# Fitting a helical minibinder to the side of a cupin barrel

A binder for this site on a bacterial Cupin 2 conserved barrel domain protein had to solve a mixed chemical problem. The strands and loops presented valines, prolines and aromatic rings, but among them lay glutamines and backbone groups that are costly to bury without hydrogen-bond partners. All structures and outcomes here came from a prediction model, not from measurement, and real binding may differ.

Target sequence: MAFALLLKVKDSMRTLPLALLSLLLLSGAQAQTTTATAAPNVAPGLSISHAGVRPVVAGSPKFFTGNAKVEQLFPVSAPSRVSGGIVTFAPGARSAWHTHPLGQVLIITAGTGRVQMEGGPIQVVHVGDVVIIPAHVKHWHGAAPDSSMSHIAIQDNLDGDAVDWLEPVTDQQYNGGK

Starting binder, 68 residues: SDSEEAEELEMMIEMLLNQAKDPEDQARLQQIRQIFQEAKKGGKMNKETLEEIRKLLADYLQDNQNFI

Here is the predicted structure of the unmutated complex.
């Protein structure tokens, strides 16, 4: 029915001979043309989380040695499972040893940092560096002794779990001791 | 603006509620949402109220640092 009308408009096609078809469409439309079409899909809009609105909190001494500031950028929002935060470390400050069930990506945004996996060397990182930490790899990260450091942390969550916190990093370990 | 900040804080509350698995965390976030909604209904979403909501969220996040 609609296709015949469309073709007629497009190609100057013959009129349908039956007013019944018009009544059927009107019946369908007023009561029944058959489609009360479903409401059009409205795409979700974007959201902007502006800097300065989000809380900044002290890093818990359970999870950090020295002064750290923690800012959540975004929590998990289904169907995504990714979460993001910023950590800013004062000189000499660092996380505890920890793992991530699905790994973590760090993006260094300011200062000079240190990262280490268990059994590996301490590695120095700078602004623009990207640290890719595989799932279940025990590691820590923090600021250098003479510089602050900020990084973005991005991690997938496994059933709402982003991290497994372990023991504090001692001064001996931080300074490269065994 | 205050209205943009309110929308962002509301979004943060709802996203945290959708993520929270622990019933105690859910209840705490639901209380924050209720405070937000009552202020919104009362037309009292001014800077002082927004700062109070931010502080409640900061206190929650201080206690819940497993997102990183």
């Amino acid at each position: 029915m609609a296709f015949a009308l469309l073709l007629k408009v497009k190609d100057s096609m013959r009129t349908l001979p039956l007013a019944l078809l018009s009544l059927l469409l009107l019946s369908g439309a007023q009561a029944q043309t058959t489609t009360a079409t479903a409401a059009p899909n409205v795409a979700p809009g974007l959201s902007i989380s502006h800097a300065g609105v989000r809380p900044v909190v002290a890093g818990s001494p359970k999870f950090f040695t020295g002064n750290a500031k923690v800012e959540q950028l975004f929590p998990v929002s289904a169907p995504s499972r990714v979460s993001g935060g910023i950590v800013t470390f004062a000189p000499g400050a660092r996380s505890a040893w920890h793992t991530h069930p699905l790994g973590q990506v760090l993006i260094i945004t300011a200062g000079t940092g240190r990262v280490q996996m268990e059994g590996g060397p301490i590695q120095v990182v700078h602004v623009g560096d990207v640290v890719i930490i595989p799932a279940h790899v025990k590691h820590w990260h923090g600021a250098a002794p003479d510089s602050s450091m900020s990084h973005i942390a991005i991690q997938d969550n496994l059933d709402g779990d982003a991290v497994d916190w372990l023991e504090p990093v001692t001064d001996q370990q931080y300074n490269g001791g065994k | 603006s205050d209205s943009e900040e309110a929308e962002e804080l509301e979004m943060m509350i709802e996203m945290l509620l959708n993520q929270a698995k622990d019933p105690e965390d859910q209840a705490r976030l639901q209380q924050i949402r209720q405070i937000f909604q009552e202020a919104k209904k009362g037309g009292k979403m001014n800077k002082e109220t927004l700062e109070e909501i931010r502080k409640l969220l900061a206190d929650y996040l201080q206690d819940n640092q497993n997102f990183i």

The binder's first helix ran past target H50, V53 and P75, while its third lay against target P55 and V57. Its tail, Q65 to I68, reached the strand carrying target V70 and Q72. This design was the first running best.

## Q65D and F67E

With Q65D and F67E in the tail, the design was predicted to bind far more weakly. Binder Q65 had hydrogen-bonded to the backbone of target A58 and S60, and binder F67 had covered target V70, E71 and Q72. The variant could not be placed reliably. Burying carboxylates there was probably costly, though neither change could be blamed alone.

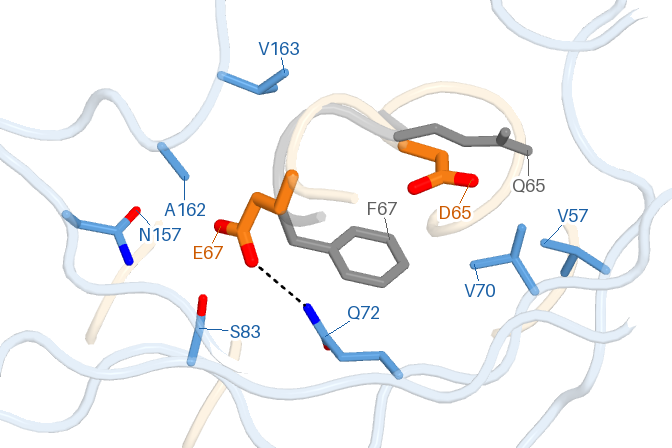
Q65D and F67E near target V70, Q72 and S83, with old side chains gray, new ones orange and target residues blue. The close-ups each come from a single predicted structure, whose polar contacts are dashed; the text counts only contacts that most of the models share.

## R54V and Q65M

Pairing R54V in the third helix with Q65M in the tail also made predicted binding far weaker, leaving no trustworthy placement. Binder R54 had hydrogen-bonded to the backbone of target V53. Neither new side chain could donate such a bond, a plausible reason for the loss.

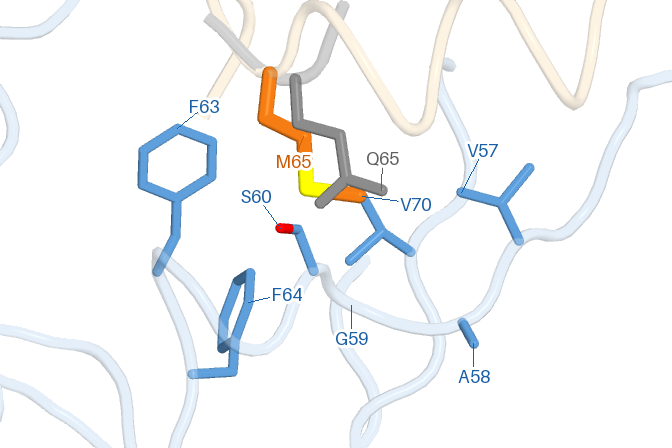
Q65M beside target A58, G59, S60 and F63.

## M15I

M15I, in the first helix, gave a design predicted to bind far more weakly. The methionine had rested on target P75, but the isoleucine's contacts were too uncertain to read. Branching next to the backbone may have suited the helix and this surface less well than a flexible chain.

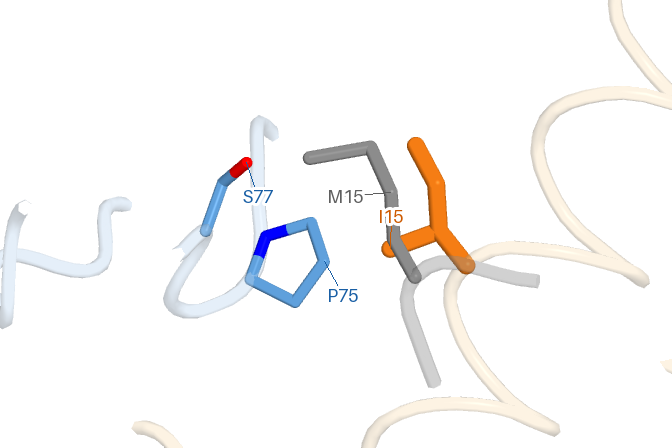
M15I with target P75 and S77.

## Q65N

The tail change Q65N was predicted to bind far more weakly, so the starting design remained the running best. No dependable arrangement emerged. Asparagine kept the amide but was a methylene shorter, suggesting that reaching the backbone of target A58 and S60 required glutamine's length.

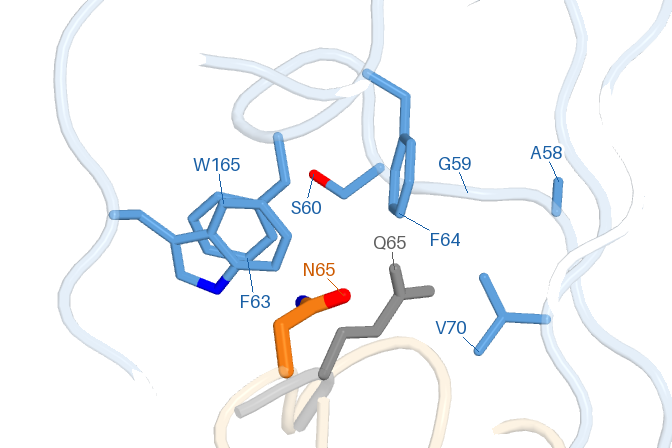
Q65N laid onto the earlier design's pose, near target A58, S60 and F63.

## M12L

With M12L in the first helix, the design was predicted to bind more tightly and became the running best. Methionine had touched target R54 and P55, whereas leucine met target P75. The binder's tail also gained contacts, Q65 with target S60 and W165, and I68 with target F64. Leucine may have let the whole binder settle more closely.

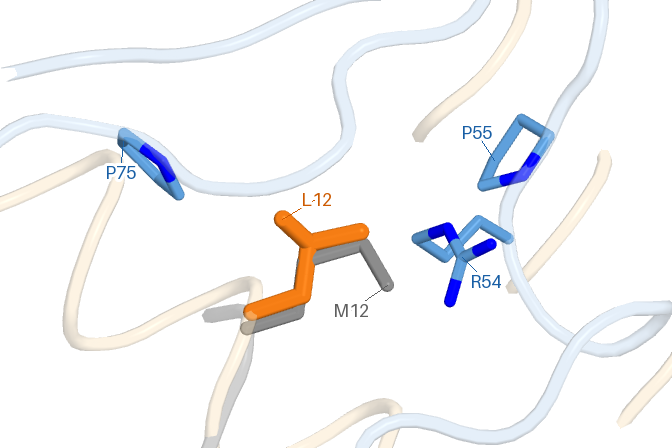
M12L among target R54, P55 and P75.

## L9T

L9T, a turn earlier in that helix, weakened predicted binding and was dropped. Leucine had leaned on target V53, while threonine found no lasting partner. Binder E8 also lost its hydrogen bond to the target H50 side chain, and binder L12 left target P75. The shorter, more polar residue probably loosened this stretch of helix.

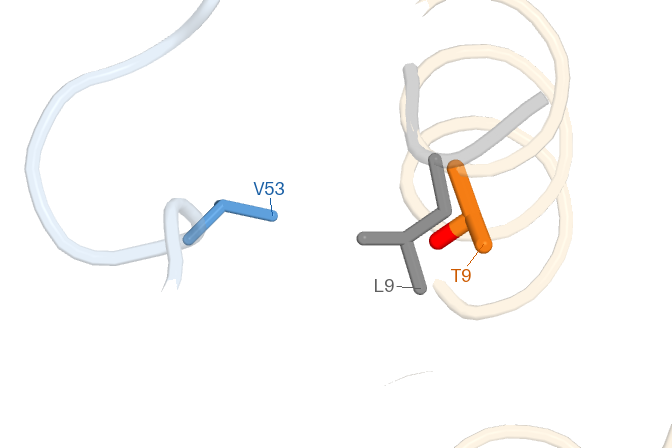
L9T next to target V53.

## I13A

The design carrying I13A in the first helix was predicted to bind more tightly and became the running best. Neither side chain touched the target consistently. Elsewhere, binder L61 gained contact with target Q72, and binder Q19 moved off target P75. The benefit may have been indirect; the contacts did not clearly explain it.

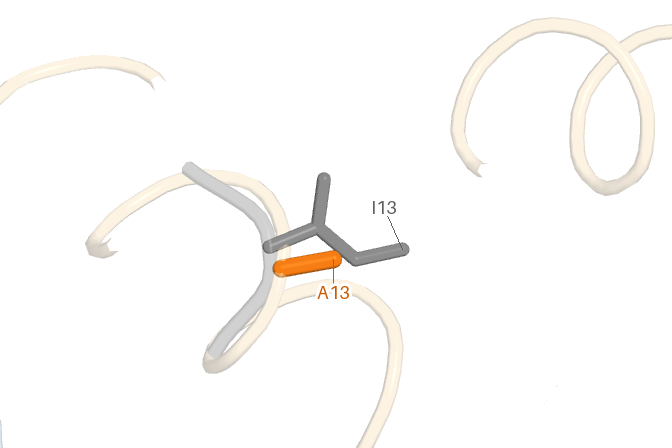
I13A, with no target residue close enough to be drawn.

## E8N and M11R

Together, E8N and M11R in the first helix led to weaker predicted binding. Asparagine kept glutamate's packing on target H50 and V53 and its bond to the H50 backbone, but lost the bond to the histidine side chain. Arginine, like methionine, touched target S47. The missing bond or the more positive charge could have been responsible.

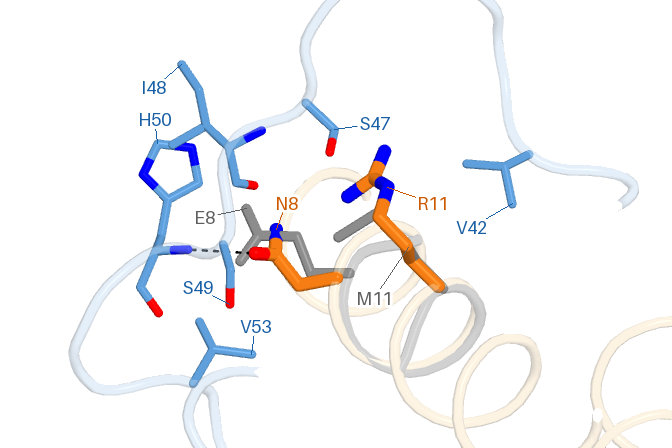
E8N and M11R facing target S47, H50 and V53.

## N18Q

N18Q, late in the first helix, left predicted binding about the same and was not kept. Asparagine had hydrogen-bonded to target N41; the longer glutamine instead touched target A38 and bonded to the backbone of target A39. The exchange was apparently an even one.

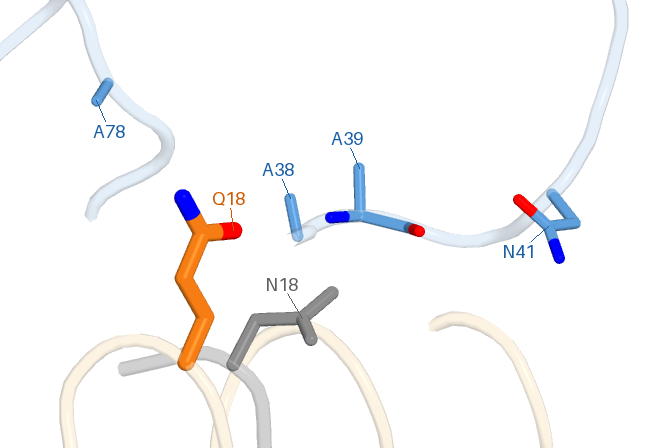
N18Q near target A38, A39 and N41.

## Q62A

With Q62A in the third helix, the design was predicted to bind about as tightly as the running best, which stayed in place. Alanine still touched target V57, as glutamine had, suggesting that the amide added little.

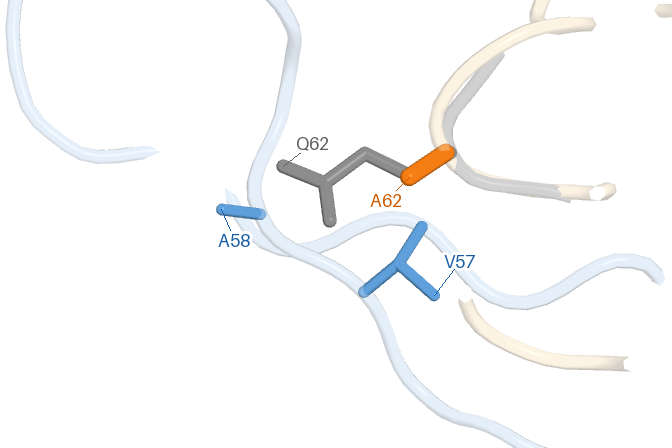
Q62A alongside target V57 and A58.

## F67I

F67I in the tail was predicted to bind more weakly. Phenylalanine had spread across target V70, E71, Q72 and G85, with its backbone hydrogen-bonded to target S83 and Q155. Isoleucine retained only the Q72 contact, and binder Q62 left target V57. Hydrophobicity alone seemed insufficient: the broad ring probably also held the tail's backbone in position.

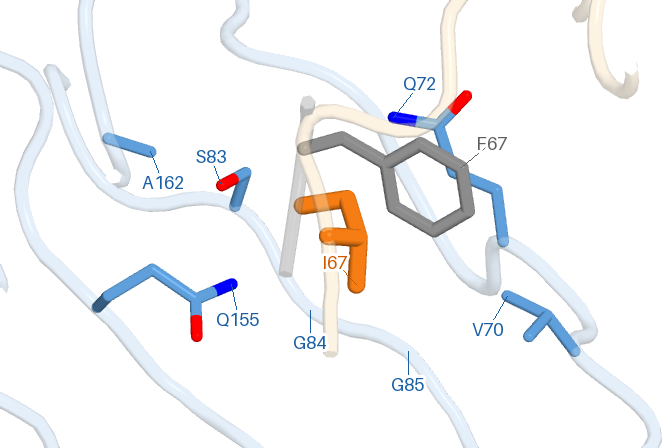
F67I against target V70, Q72, S83, G85 and Q155.

## M15V and I68N

Combining M15V in the first helix with I68N at the C terminus gave a design predicted to bind far more weakly. Valine kept target P75 and added S77. Asparagine retained target F64 but left V70, forming hydrogen bonds with target H98, Q104, H141 and H151. The binder shifted, and its F67 lost contact with target E71 and S83. The new polar bonds may not have repaid that disturbance, although branching at position 15 was also suspect after M15I.

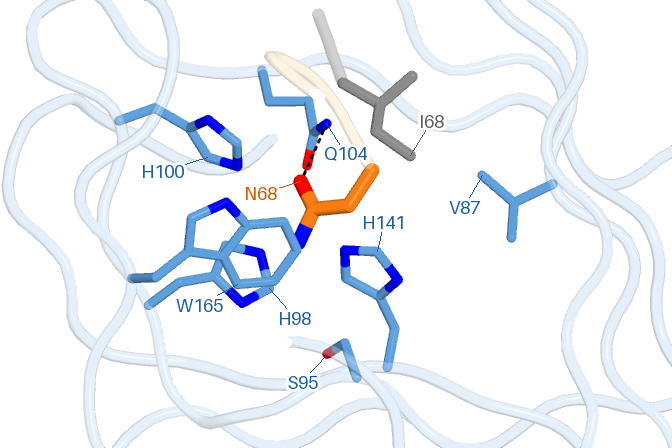
I68N among target H98, Q104, H141 and W165.

## L16I and A58Y

Predicted binding was far weaker with L16I in the first helix and A58Y in the third. Isoleucine preserved leucine's contact with target P75. Binder A58 had only grazed target P55 and V57, whereas tyrosine lay against V57. Binder L61 lost target Q72, and binder E8 lost its bond to the target H50 side chain. Tyrosine's bulk or isoleucine's branching may have displaced the helices.

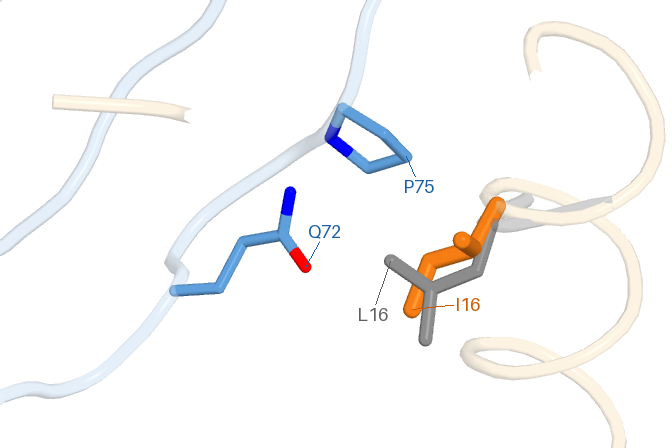
L16I near target Q72 and P75, with the old binder laid onto the new pose.

## E5Q and L16N

With E5Q and L16N, both in the first helix, the design was predicted to bind more tightly, and both changes entered the running best. Position 5 stayed against target V53. Asparagine kept leucine's contact with target P75 and added a hydrogen bond to target Q72. Binder L12 and A58 gained packing on target R54 and P55, respectively, while binder Q19 traded its bond to the target V76 backbone for packing. Satisfying Q72 was a plausible benefit, but neither change was tested alone.

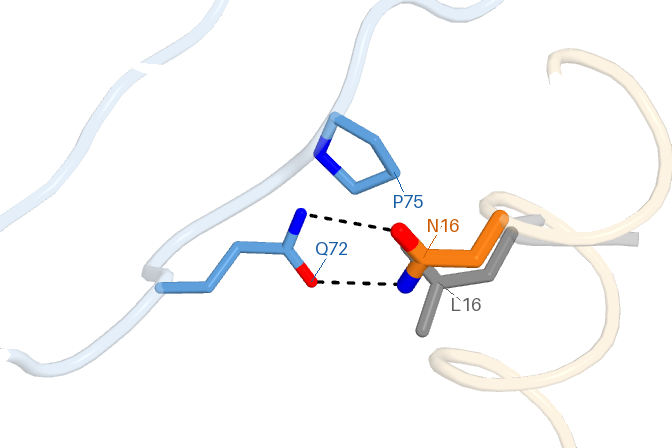
L16N beside target Q72 and P75.

## R54K

R54K in the binder's third helix made little difference to predicted binding and was not retained. Arginine's hydrogen bond to the target V53 backbone gave way to lysine packing on target P55. That bond therefore seemed replaceable, at least by another long, positive side chain.

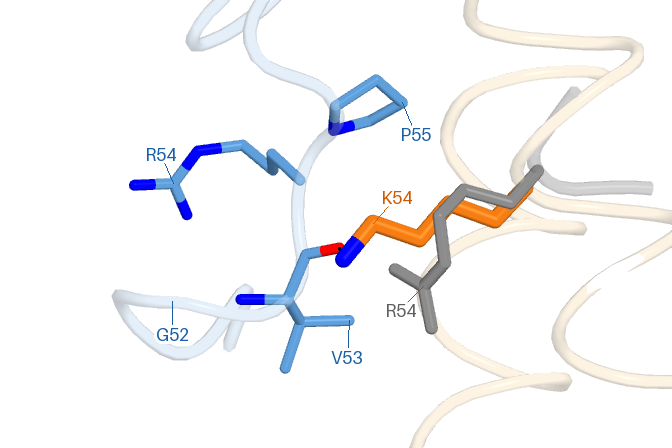
Binder R54K opposite target G52, V53, R54 and P55.

## L61V

The design with L61V in the third helix was predicted to bind about equally well, leaving the running best unchanged. Valine kept target Q72 but lost P55. Binder Q65 and F67 gained contacts with target V70 and G85, while binder L9 and Q19 lost target P55 and V76. These shifts may have cancelled out.

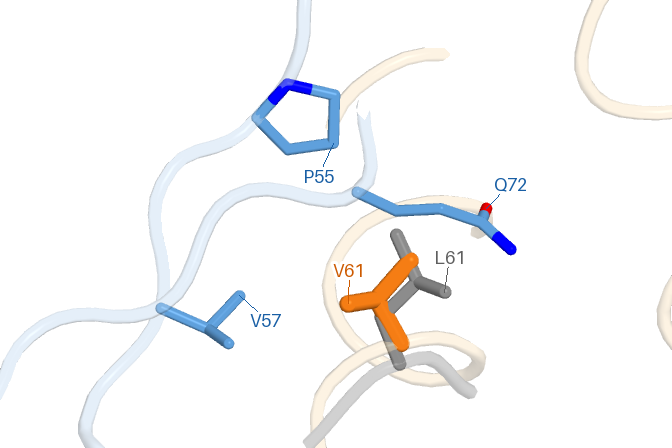
L61V with target P55, V57 and Q72.

## E8D

E8D in the first helix left predicted binding essentially unchanged and was not adopted. Aspartate preserved the hydrogen bonds to the backbone and side chain of target H50, along with packing on target H50 and V53. Since asparagine had lost the side-chain bond, the carboxylate may have mattered more than length.

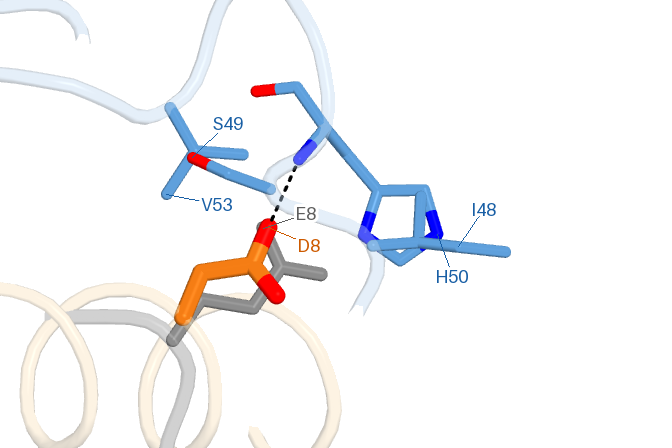
E8D near target S49, H50 and V53, with the old binder laid onto the new pose.

## E5Q, M12L, I13A and L16N together

The best design overall carried these four changes and was predicted to bind far more tightly than the start, with a confidently modelled interface.

Final binder: SDSEQAEELEMLAEMNLNQAKDPEDQARLQQIRQIFQEAKKGGKMNKETLEEIRKLLADYLQDNQNFI

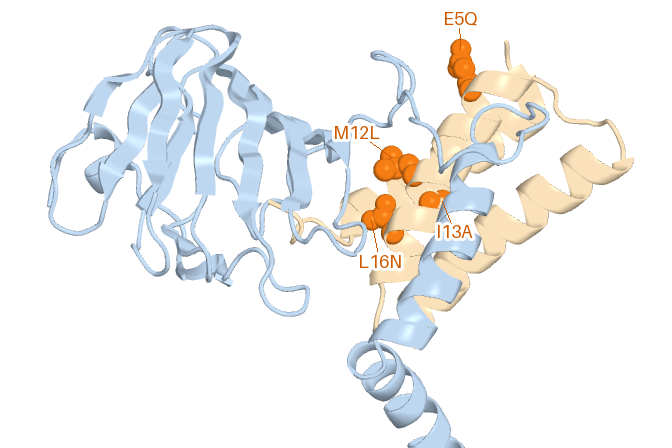
The whole final complex, with the target pale blue, the binder pale orange and side chains that differ from the start as orange spheres.

The predictions favored a tail with glutamine at binder position 65, long enough to reach the backbone of target A58 and S60, and phenylalanine at 67, broad enough to cover target V70 to Q72. Binder I68 extended that packing. Along the first helix, they favored a carboxylate at 8 for target H50, leucines at 9 and 12 against target V53 to P55, and methionine at 15 on target P75. Alanine was preferred to isoleucine at 13, and asparagine at 16, tested alongside glutamine at 5, supplied a partner for target Q72. The third helix tolerated lysine at 54, valine at 61 or alanine at 62.

On the same evidence, the changes to avoid were shortening binder Q65, removing the ring at 67, and placing threonine at 9 or isoleucine at 15. Acids in the tail, asparagine at 68 and tyrosine at binder position 58 also warranted caution, though each appeared only in a design with another change.